Client: Which surface of the target does this binder cover? The target is a PepSY domain-containing protein from unclassified Nitrososphaerota, possibly just one domain of it.

Target sequence: MVARGTIEATQAEEIAIKFLRQHYSVIKAEKSVLGDGERVWMIDVLASSFDNQKKIEVKVNARTGMIVEWH

Starting minibinder: SRRERQLRVAVQLVAVIDLEAAHIKANNLSAEQRTMRRLNAAVDRVLDEAERGRVPRRTQRAAIRAMREFADAVNDPTLDRITDLFERIVDAN

Predicted structure:
């Protein structure tokens, strides 16, 4: 049907990191969990801005690679 | 067939959205995040319906509206032009 299946964890991490690099110095991805009925990758990324480190959760659609939300 | 054309349009729509994901700018409380969530839901619906073998025109138009709202929120004229193209394709289909 649709040729593309679920993206891999490493692909979702790359997407999340690329997205966050627009605003932060990305240090590393710490955790990747496929949730919400296997529809959403939840990627925890350690990033820094202005001498502060923070953990940012990025949600990536597992079928499309689209960023769903982040906080 | 109509079903095949609808599936091709749906696949093309998803591919275009995937290409634009890298240009999304982060904003904590912006219309960008709200329209991102709405667009994601509309695309997921298209994919769910495509798996069932057809995507009704209503569902395709809903995704196009979500694309336009997102393009407006991020002020992306390229995505706006792409949205116009898909609207014409769906209307002619």
């Amino acid at each position: 049907m649709v040729a593309r299946g679920t993206i891999e964890a490493t692909q979702a991490e790359e997407i999340a990191i690329k997205f966050l690099r627009q605003h932060y110095s990305v240090i590393k991805a710490e955790k990747s969990v496929l949730g919400d009925g296997e529809r959403v990758w939840m990627i925890d990324v350690l990033a820094s801005s202005f001498d502060n480190q923070k953990k940012i959760e990025v949600k990536v659609n597992a079928r499309t690679g689209m960023i769903v939300e982040w906080h | 067939s109509r079903r095949e054309r609808q599936l091709r349009v749906a696949v093309q729509l998803v591919a275009v959205i995937d290409l634009e994901a890298a240009h999304i700018k982060a904003n904590n409380l912006s219309a960008e995040q709200r329209t991102m969530r709405r667009l994601n839901a509309a695309v997921d619906r298209v994919l769910d319906e495509a798996e069932r073998g057809r995507v009704p025109r209503r569902t395709q138009r809903a995704a196009i509206r979500a694309m336009r709202e997102f393009a407006d929120a991020v002020n992306d004229p390229t995505l706006d032009r792409i949205t116009d193209l898909f609207e014409r394709i769906v209307d002619a289909n």

Consultant: It covers the target's loop from R63 to I67 and nearby strand residues R39, N61, V68 and E69. The binder's second helix supplies most contacts, with help from its first. All structures and outcomes here are computed, and none has been checked by experiment.

Client: The first trial is L7S+L47T+E51G. Binder L7 grazes target M1, while L47 rests against target R63 and E51 forms a salt bridge with it. Which is predicted to bind more tightly, this variant or the start?

Consultant: The start, by far, so it remains the current lead. The variant has no reliable pose. Losing both a nonpolar contact and a charge partner for R63 may explain that.

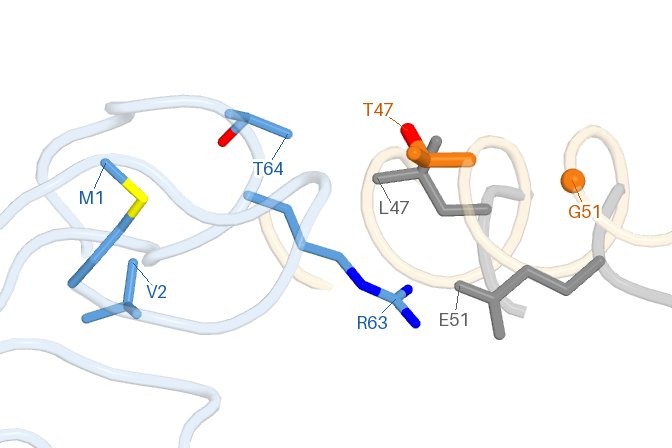
L47T and E51G near target M1, V2, R63 and T64, with old side chains gray, new ones orange and target residues blue. The close-ups each come from a single predicted structure, whose polar contacts are dashed; the discussion ignores those that don't recur across predictions.

Client: In I17L+L47A, the binder's I17 starts against target M66, and L47 against target R63. Is this predicted to be the better binder?

Consultant: No, far worse, with no trustworthy placement. Alanine may be too short to cover the arginine's hydrocarbon stem, though I17L could also be responsible.

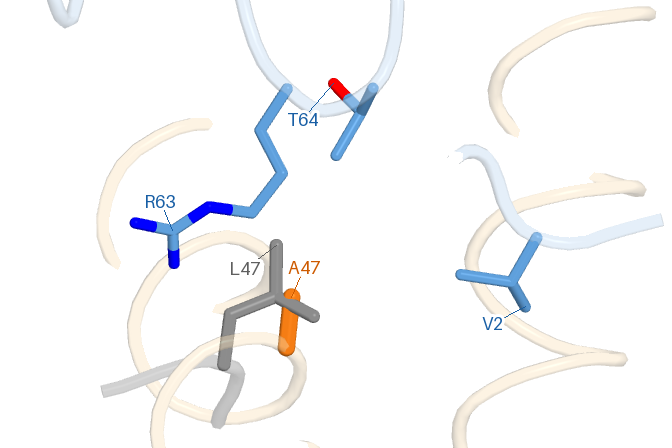
L47A beside target V2, R63 and T64.

Client: L39K+E51K replaces a leucine touching target M66 and the glutamate paired with target R63. Is it likely to make the binder stickier?

Consultant: No, likely much less sticky, and its position is uncertain. One lysine would put charge against a greasy methionine, and the other could repel the arginine.

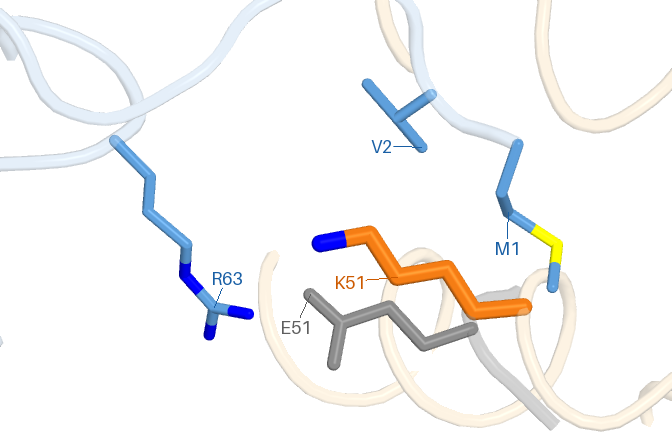
E51K laid onto the earlier pose, near target M1, V2 and R63.

Client: Binder D48 forms salt bridges with target R39 and R63. Is D48E a predicted improvement on the current lead?

Consultant: No, a large step backward, without a credible pose. The charge is unchanged, so I infer that the extra methylene carries the carboxylate out of position between the arginines.

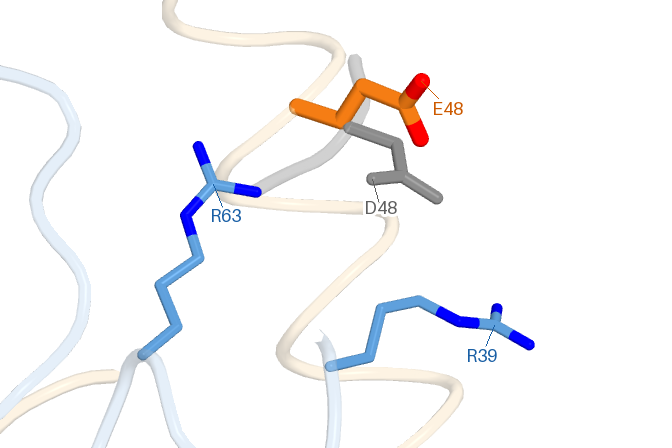
D48E with target R39 and R63.

Client: Q33V+D48F changes that same aspartate and a glutamine that brushes target W70. Which should bind more tightly, variant or current lead?

Consultant: The current lead, by a wide predicted margin. The variant finds no convincing fit. Phenylalanine cannot replace the salt bridges, although Q33V's share is unknown.

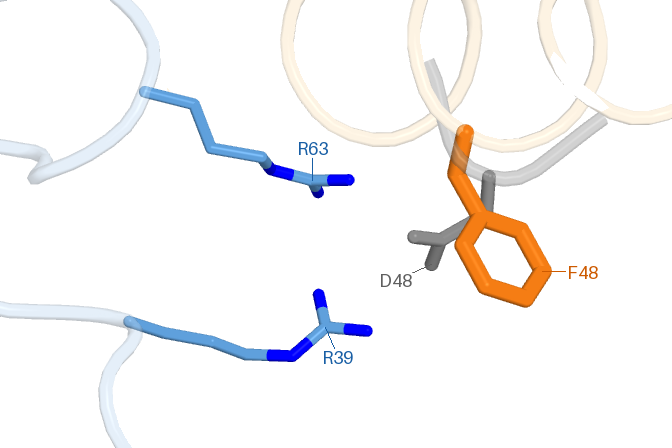
D48F laid onto the earlier pose, by target R39 and R63.

Client: Take A22D+Q33I+R37F. Binder A22's backbone hydrogen-bonds to target Q22, Q33 skims target W70, and R37 pairs with target E69. Is better binding predicted?

Consultant: No, much worse, with the docking unresolved. Removing the salt bridge to E69 is one plausible cause among these changes.

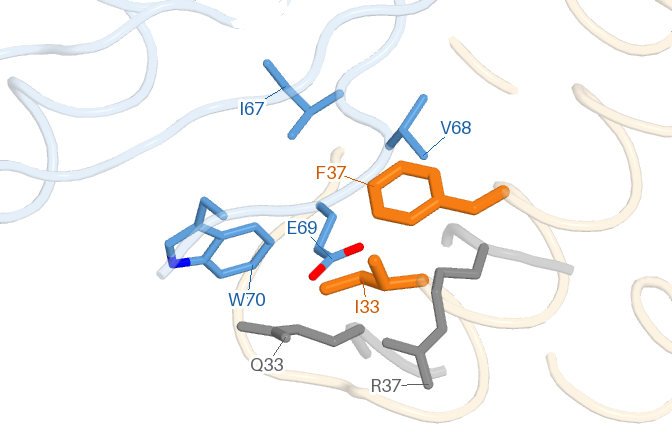
R37F and Q33I near target I67, V68, E69 and W70.

Client: In V11E+V43F+D76S, binder V11 and loop residue D76 have no stable target contact, and V43 only grazes target T64. Is the variant likely stickier?

Consultant: Yes, likely stickier, and it becomes the current lead. E11 lies against target M1 and V2 and hydrogen-bonds to their backbone. F43 packs against target M66, while S76 stays uninvolved. Binder V14 and D18 also reach M66, and V14 meets target G65, though binder N40 loses its packing on target N61. Both the backbone bonds and an aromatic ring against methionine could help, but their effects aren't separated.

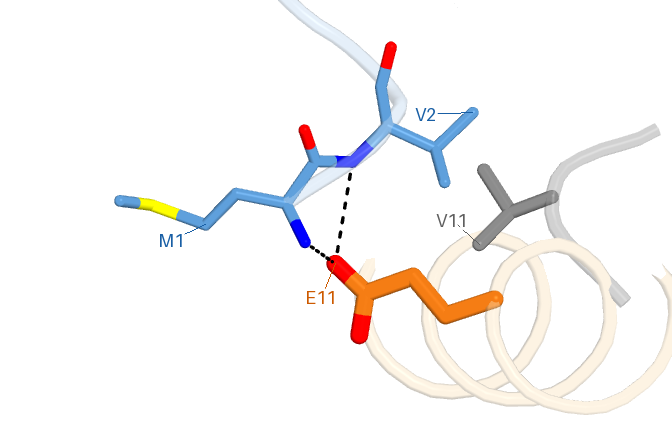
V11E beside target M1 and V2, with the old binder laid onto the new pose.

Client: For K25R+I64A, binder K25 barely reaches target W70, and I64, in the third helix, makes no lasting target contact. Is this a predicted improvement?

Consultant: No, a step backward. R25 merely brushes target H23, and A64 remains off the interface. Binder V14, D18 and A22 lose packing on target G65, I67 and F19, respectively. Perhaps the smaller residue at 64 weakens support for the first helix.

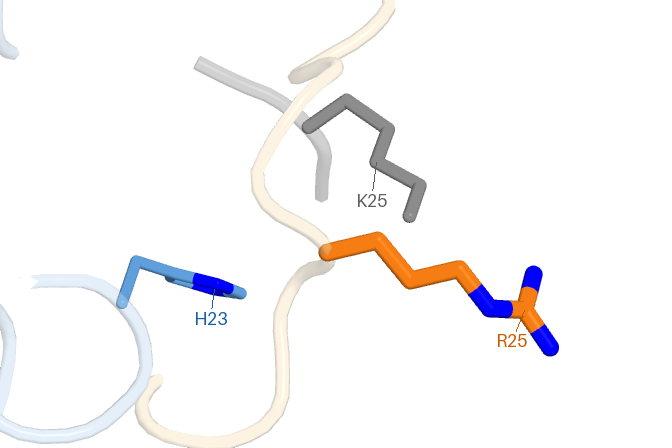
K25R near target H23.

Client: Consider H23N+D44Q. Binder H23 lightly touches the target's own H23. Binder D44 hydrogen-bonds to target N61 and holds target R63 through a salt bridge and a backbone hydrogen bond. Which design is expected to bind more tightly?

Consultant: The current lead, by a long way. The variant has no dependable pose. Glutamine is longer and neutral, so it probably disrupts that polar network, though H23N may contribute.

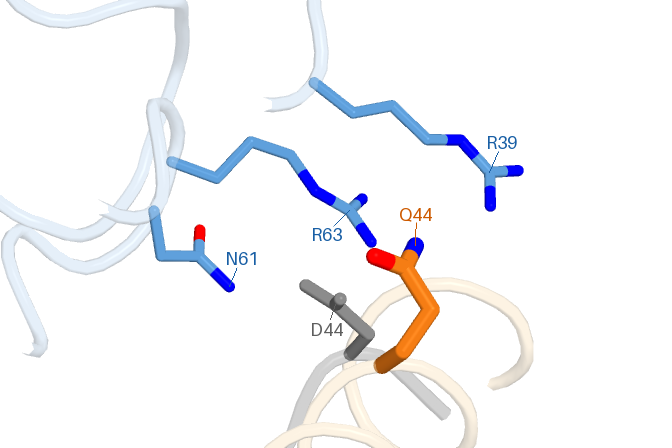
D44Q laid onto the earlier pose, among target R39, N61 and R63.

Client: With R3N+A26Q+F43M, binder R3 has no regular partner on the target, A26 grazes target Y24 and W70, and F43 sits against target M66. Is the variant predicted to bind better?

Consultant: No, worse, and the pose shifts. N3 stays free, Q26 meets target F19 and hydrogen-bonds through its backbone to target H23, and M43 still touches M66. Binder N40 regains packing on target N61, but V14 leaves target G65 and D18 leaves target I67. Those losses may outweigh the gains.

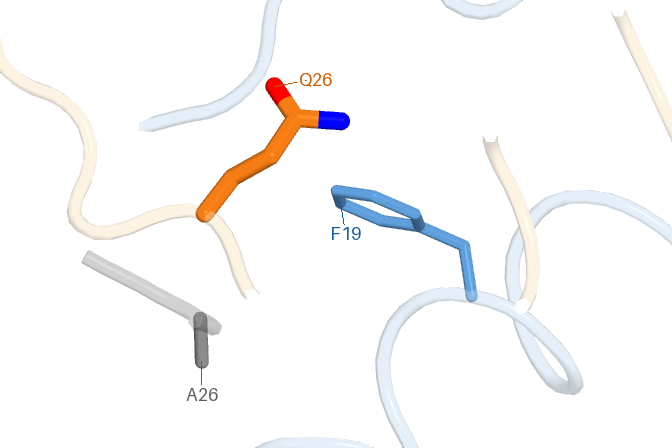
A26Q near target F19, with the old binder laid onto the new pose.

Client: I17L+L39M+L47Q alters binder residues that contact target M66, at 17 and 39, and target R63, at 47. Is it likely stickier?

Consultant: No, likely far less sticky, with no well-defined pose. Glutamine, like threonine and alanine, may cover R63's stem poorly, but none of these replacements appears alone.

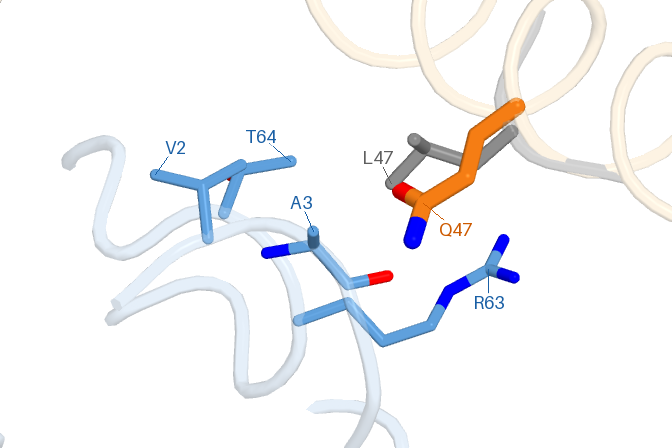
L47Q laid onto the earlier pose, near target V2, A3, R63 and T64.

Client: In N28L+R37E+F43M, the binder's loop residue N28 has no consistent target contact, R37 pairs with target E69, and F43 touches target M66. Is an improvement expected?

Consultant: No, a big step backward, and the placement is unreliable. R37E would turn attraction to E69 into repulsion, possibly compounded by losing the ring at 43.

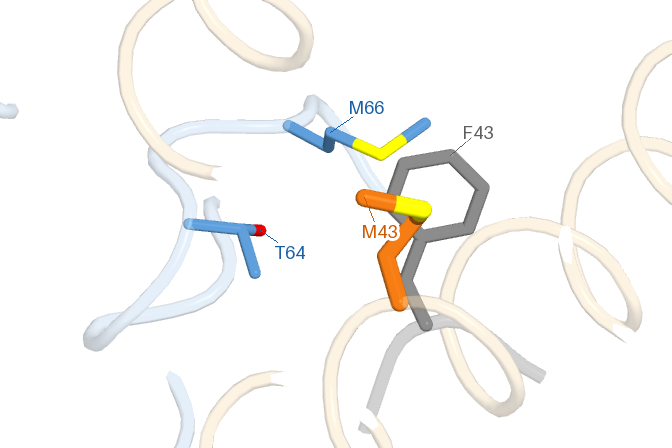
F43M beside target T64 and M66.

Client: F43Y adds just a hydroxyl to the ring resting on target M66. Which is predicted to bind more tightly, variant or current lead?

Consultant: The current lead, by far. Y43 still contacts M66, and binder V14 loses target G65. That hardly explains so large a drop, but the hydroxyl may be costly to fit into a nonpolar space.

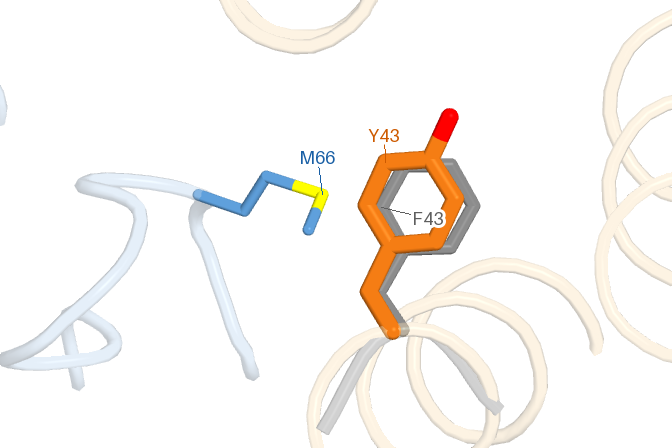
F43Y with target M66.

Client: For L7I+N28Y, binder L7 now rests on target A3, while N28 has no steady partner. Is this predicted to be the better binder?

Consultant: No, worse. Y28 packs against target F19 and W70, but the pose moves and I7 loses contact. Binder V14 and I17 come off target G65 and M66, and D18 loses its hydrogen bond to target I67's backbone. The aromatic contacts may come at the first helix's expense.

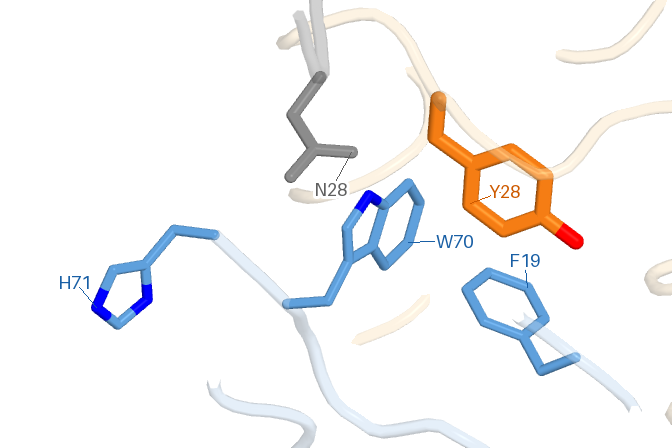
N28Y near target F19, W70 and H71.

Client: Binder D18 lies against target M66 and I67 and hydrogen-bonds to I67's backbone. Is D18E likely to make the binder stickier?

Consultant: No, likely less sticky. E18 only skims target G65. Binder A26 gains target H23, but V14 loses G65 and A22 loses packing on target F19 and Q22. The shorter acid seems to suit this close approach to the backbone.

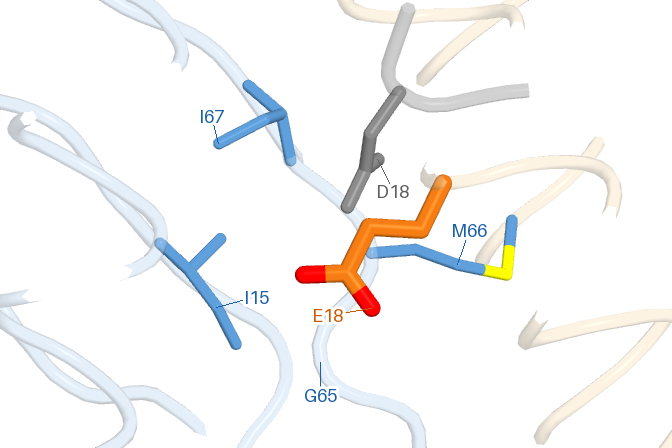
D18E by target I15, G65, M66 and I67.

Client: L19Y+D44S changes a leucine without persistent target contact and the aspartate bonded to target N61 and R63. Is it a predicted improvement?

Consultant: No, a major step backward, with no clear binding position. Serine, like glutamine, lacks the charge to pair with R63, though the tyrosine could matter too.

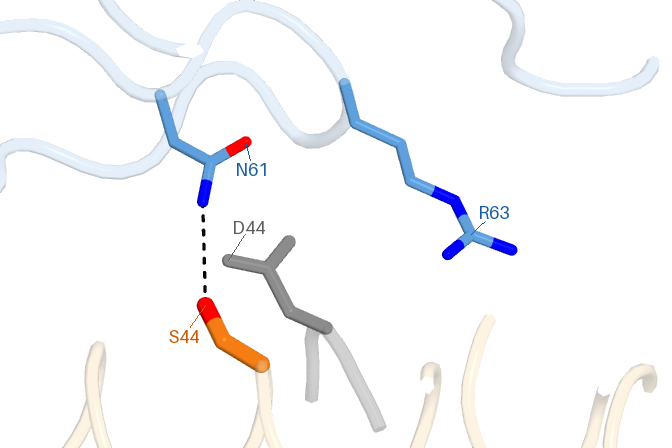
D44S beside target N61 and R63.

Client: In E11Q+L39F, binder E11 starts out bonded to the backbone of target M1 and V2, and L39 nestles against target M66. Which design should bind more tightly?

Consultant: The current lead is strongly favored in the predictions, and the variant lacks a credible pose. A neutral amide may hold that backbone less well, or phenylalanine may crowd M66.

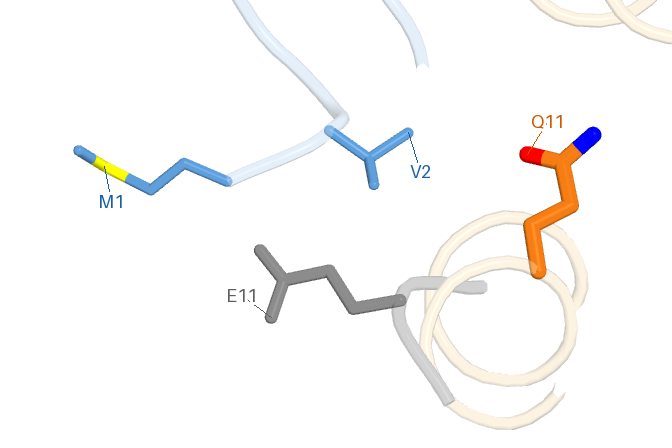
E11Q laid onto the earlier pose, near target M1 and V2.

Client: Take A26Q+V74A. Binder A26 brushes target Y24 and W70, and third-helix V74 has no stable target contact. Is better binding predicted?

Consultant: Yes, better, making this the current lead. Neither new residue steadily touches the target, but binder N27 gains a hydrogen bond to target W70's backbone, and L47 reaches target T64. The benefit looks indirect. A26Q also appears in a losing combination, so it can't take the credit alone.

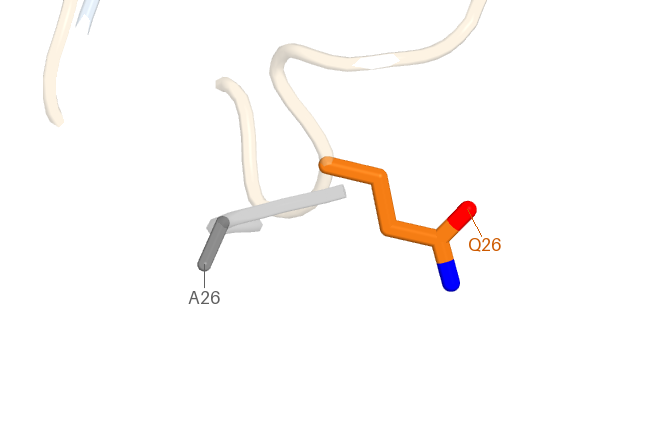
A26Q, with the old binder laid onto the new pose and no target residue close enough to draw.

Client: Binder E20, in the first helix, makes no lasting contact with the target. Is E20F likely to make the binder stickier?

Consultant: Yes, likely much stickier, so it is kept. F20 has no steady target contact either, but the pose shifts. Binder E11 and V14 pack against target V2, V14 leaves target T64, G65 and M66, and D18 forms a salt bridge with target R4. The ring may reposition the helix by changing the binder's internal packing, though the contacts don't establish that.

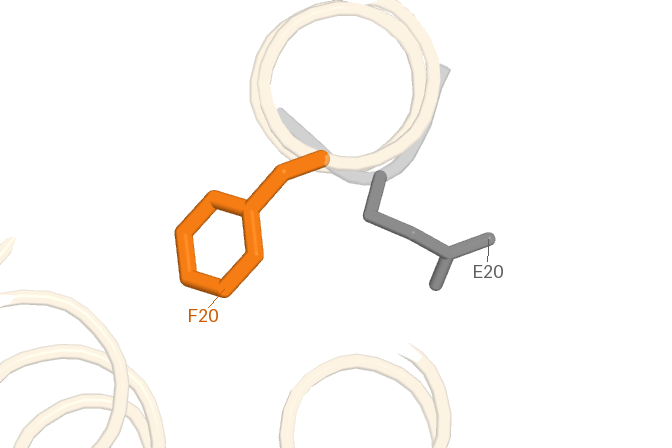
E20F, with the old binder laid onto the new pose and no target residue close enough to draw.

Client: Which design is best overall?

Consultant: The one carrying V11E+E20F+A26Q+V43F+V74A+D76S. It is predicted to bind far better than the start, with a confidently modeled interface.

Final sequence: SRRERQLRVAEQLVAVIDLFAAHIKQNNLSAEQRTMRRLNAAFDRVLDEAERGRVPRRTQRAAIRAMREFADAANSPTLDRITDLFERIVDAN

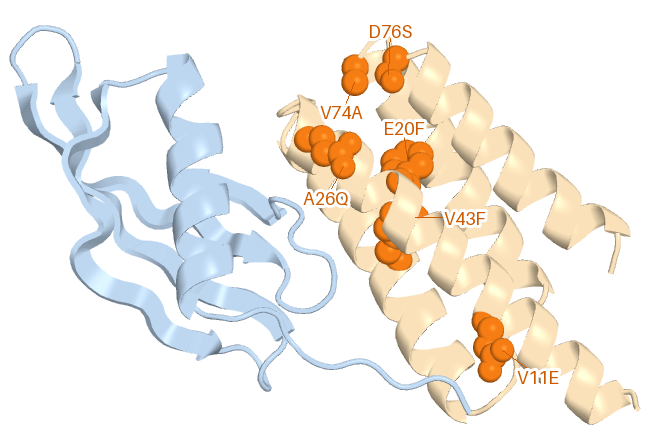
The whole final complex, with the target pale blue, the binder pale orange and side chains that differ from the start as orange spheres.

Client: So what does this target want from a binder?

Consultant: The predictions favor nonpolar packing flanked by well-placed charges. Binder A21, L39 and F43 cover target M66, M36 meets target I67, and N40 hydrogen-bonds to target N61 and I67's backbone. Short acids at binder 44 and 48 pair with target R63, with D48 also engaging target R39. Binder L47 lies against target R4 and R63, and R37 supplies a positive partner for target E69.

At one edge, binder E11, V14 and A50 meet target V2, while D18 pairs with target R4. At the other, binder K25 contacts target I15 and K18, and N28 hydrogen-bonds to target K18 and Q22. Phenylalanine at binder 20 is favored despite lacking a steady target contact.

Single mutations argue most clearly against lengthening D48, adding a hydroxyl to F43 and, in the earlier pose, lengthening D18. Combined mutations suggest, less certainly, that a binder should avoid neutralizing D44, replacing R37, or putting small or polar residues at 47.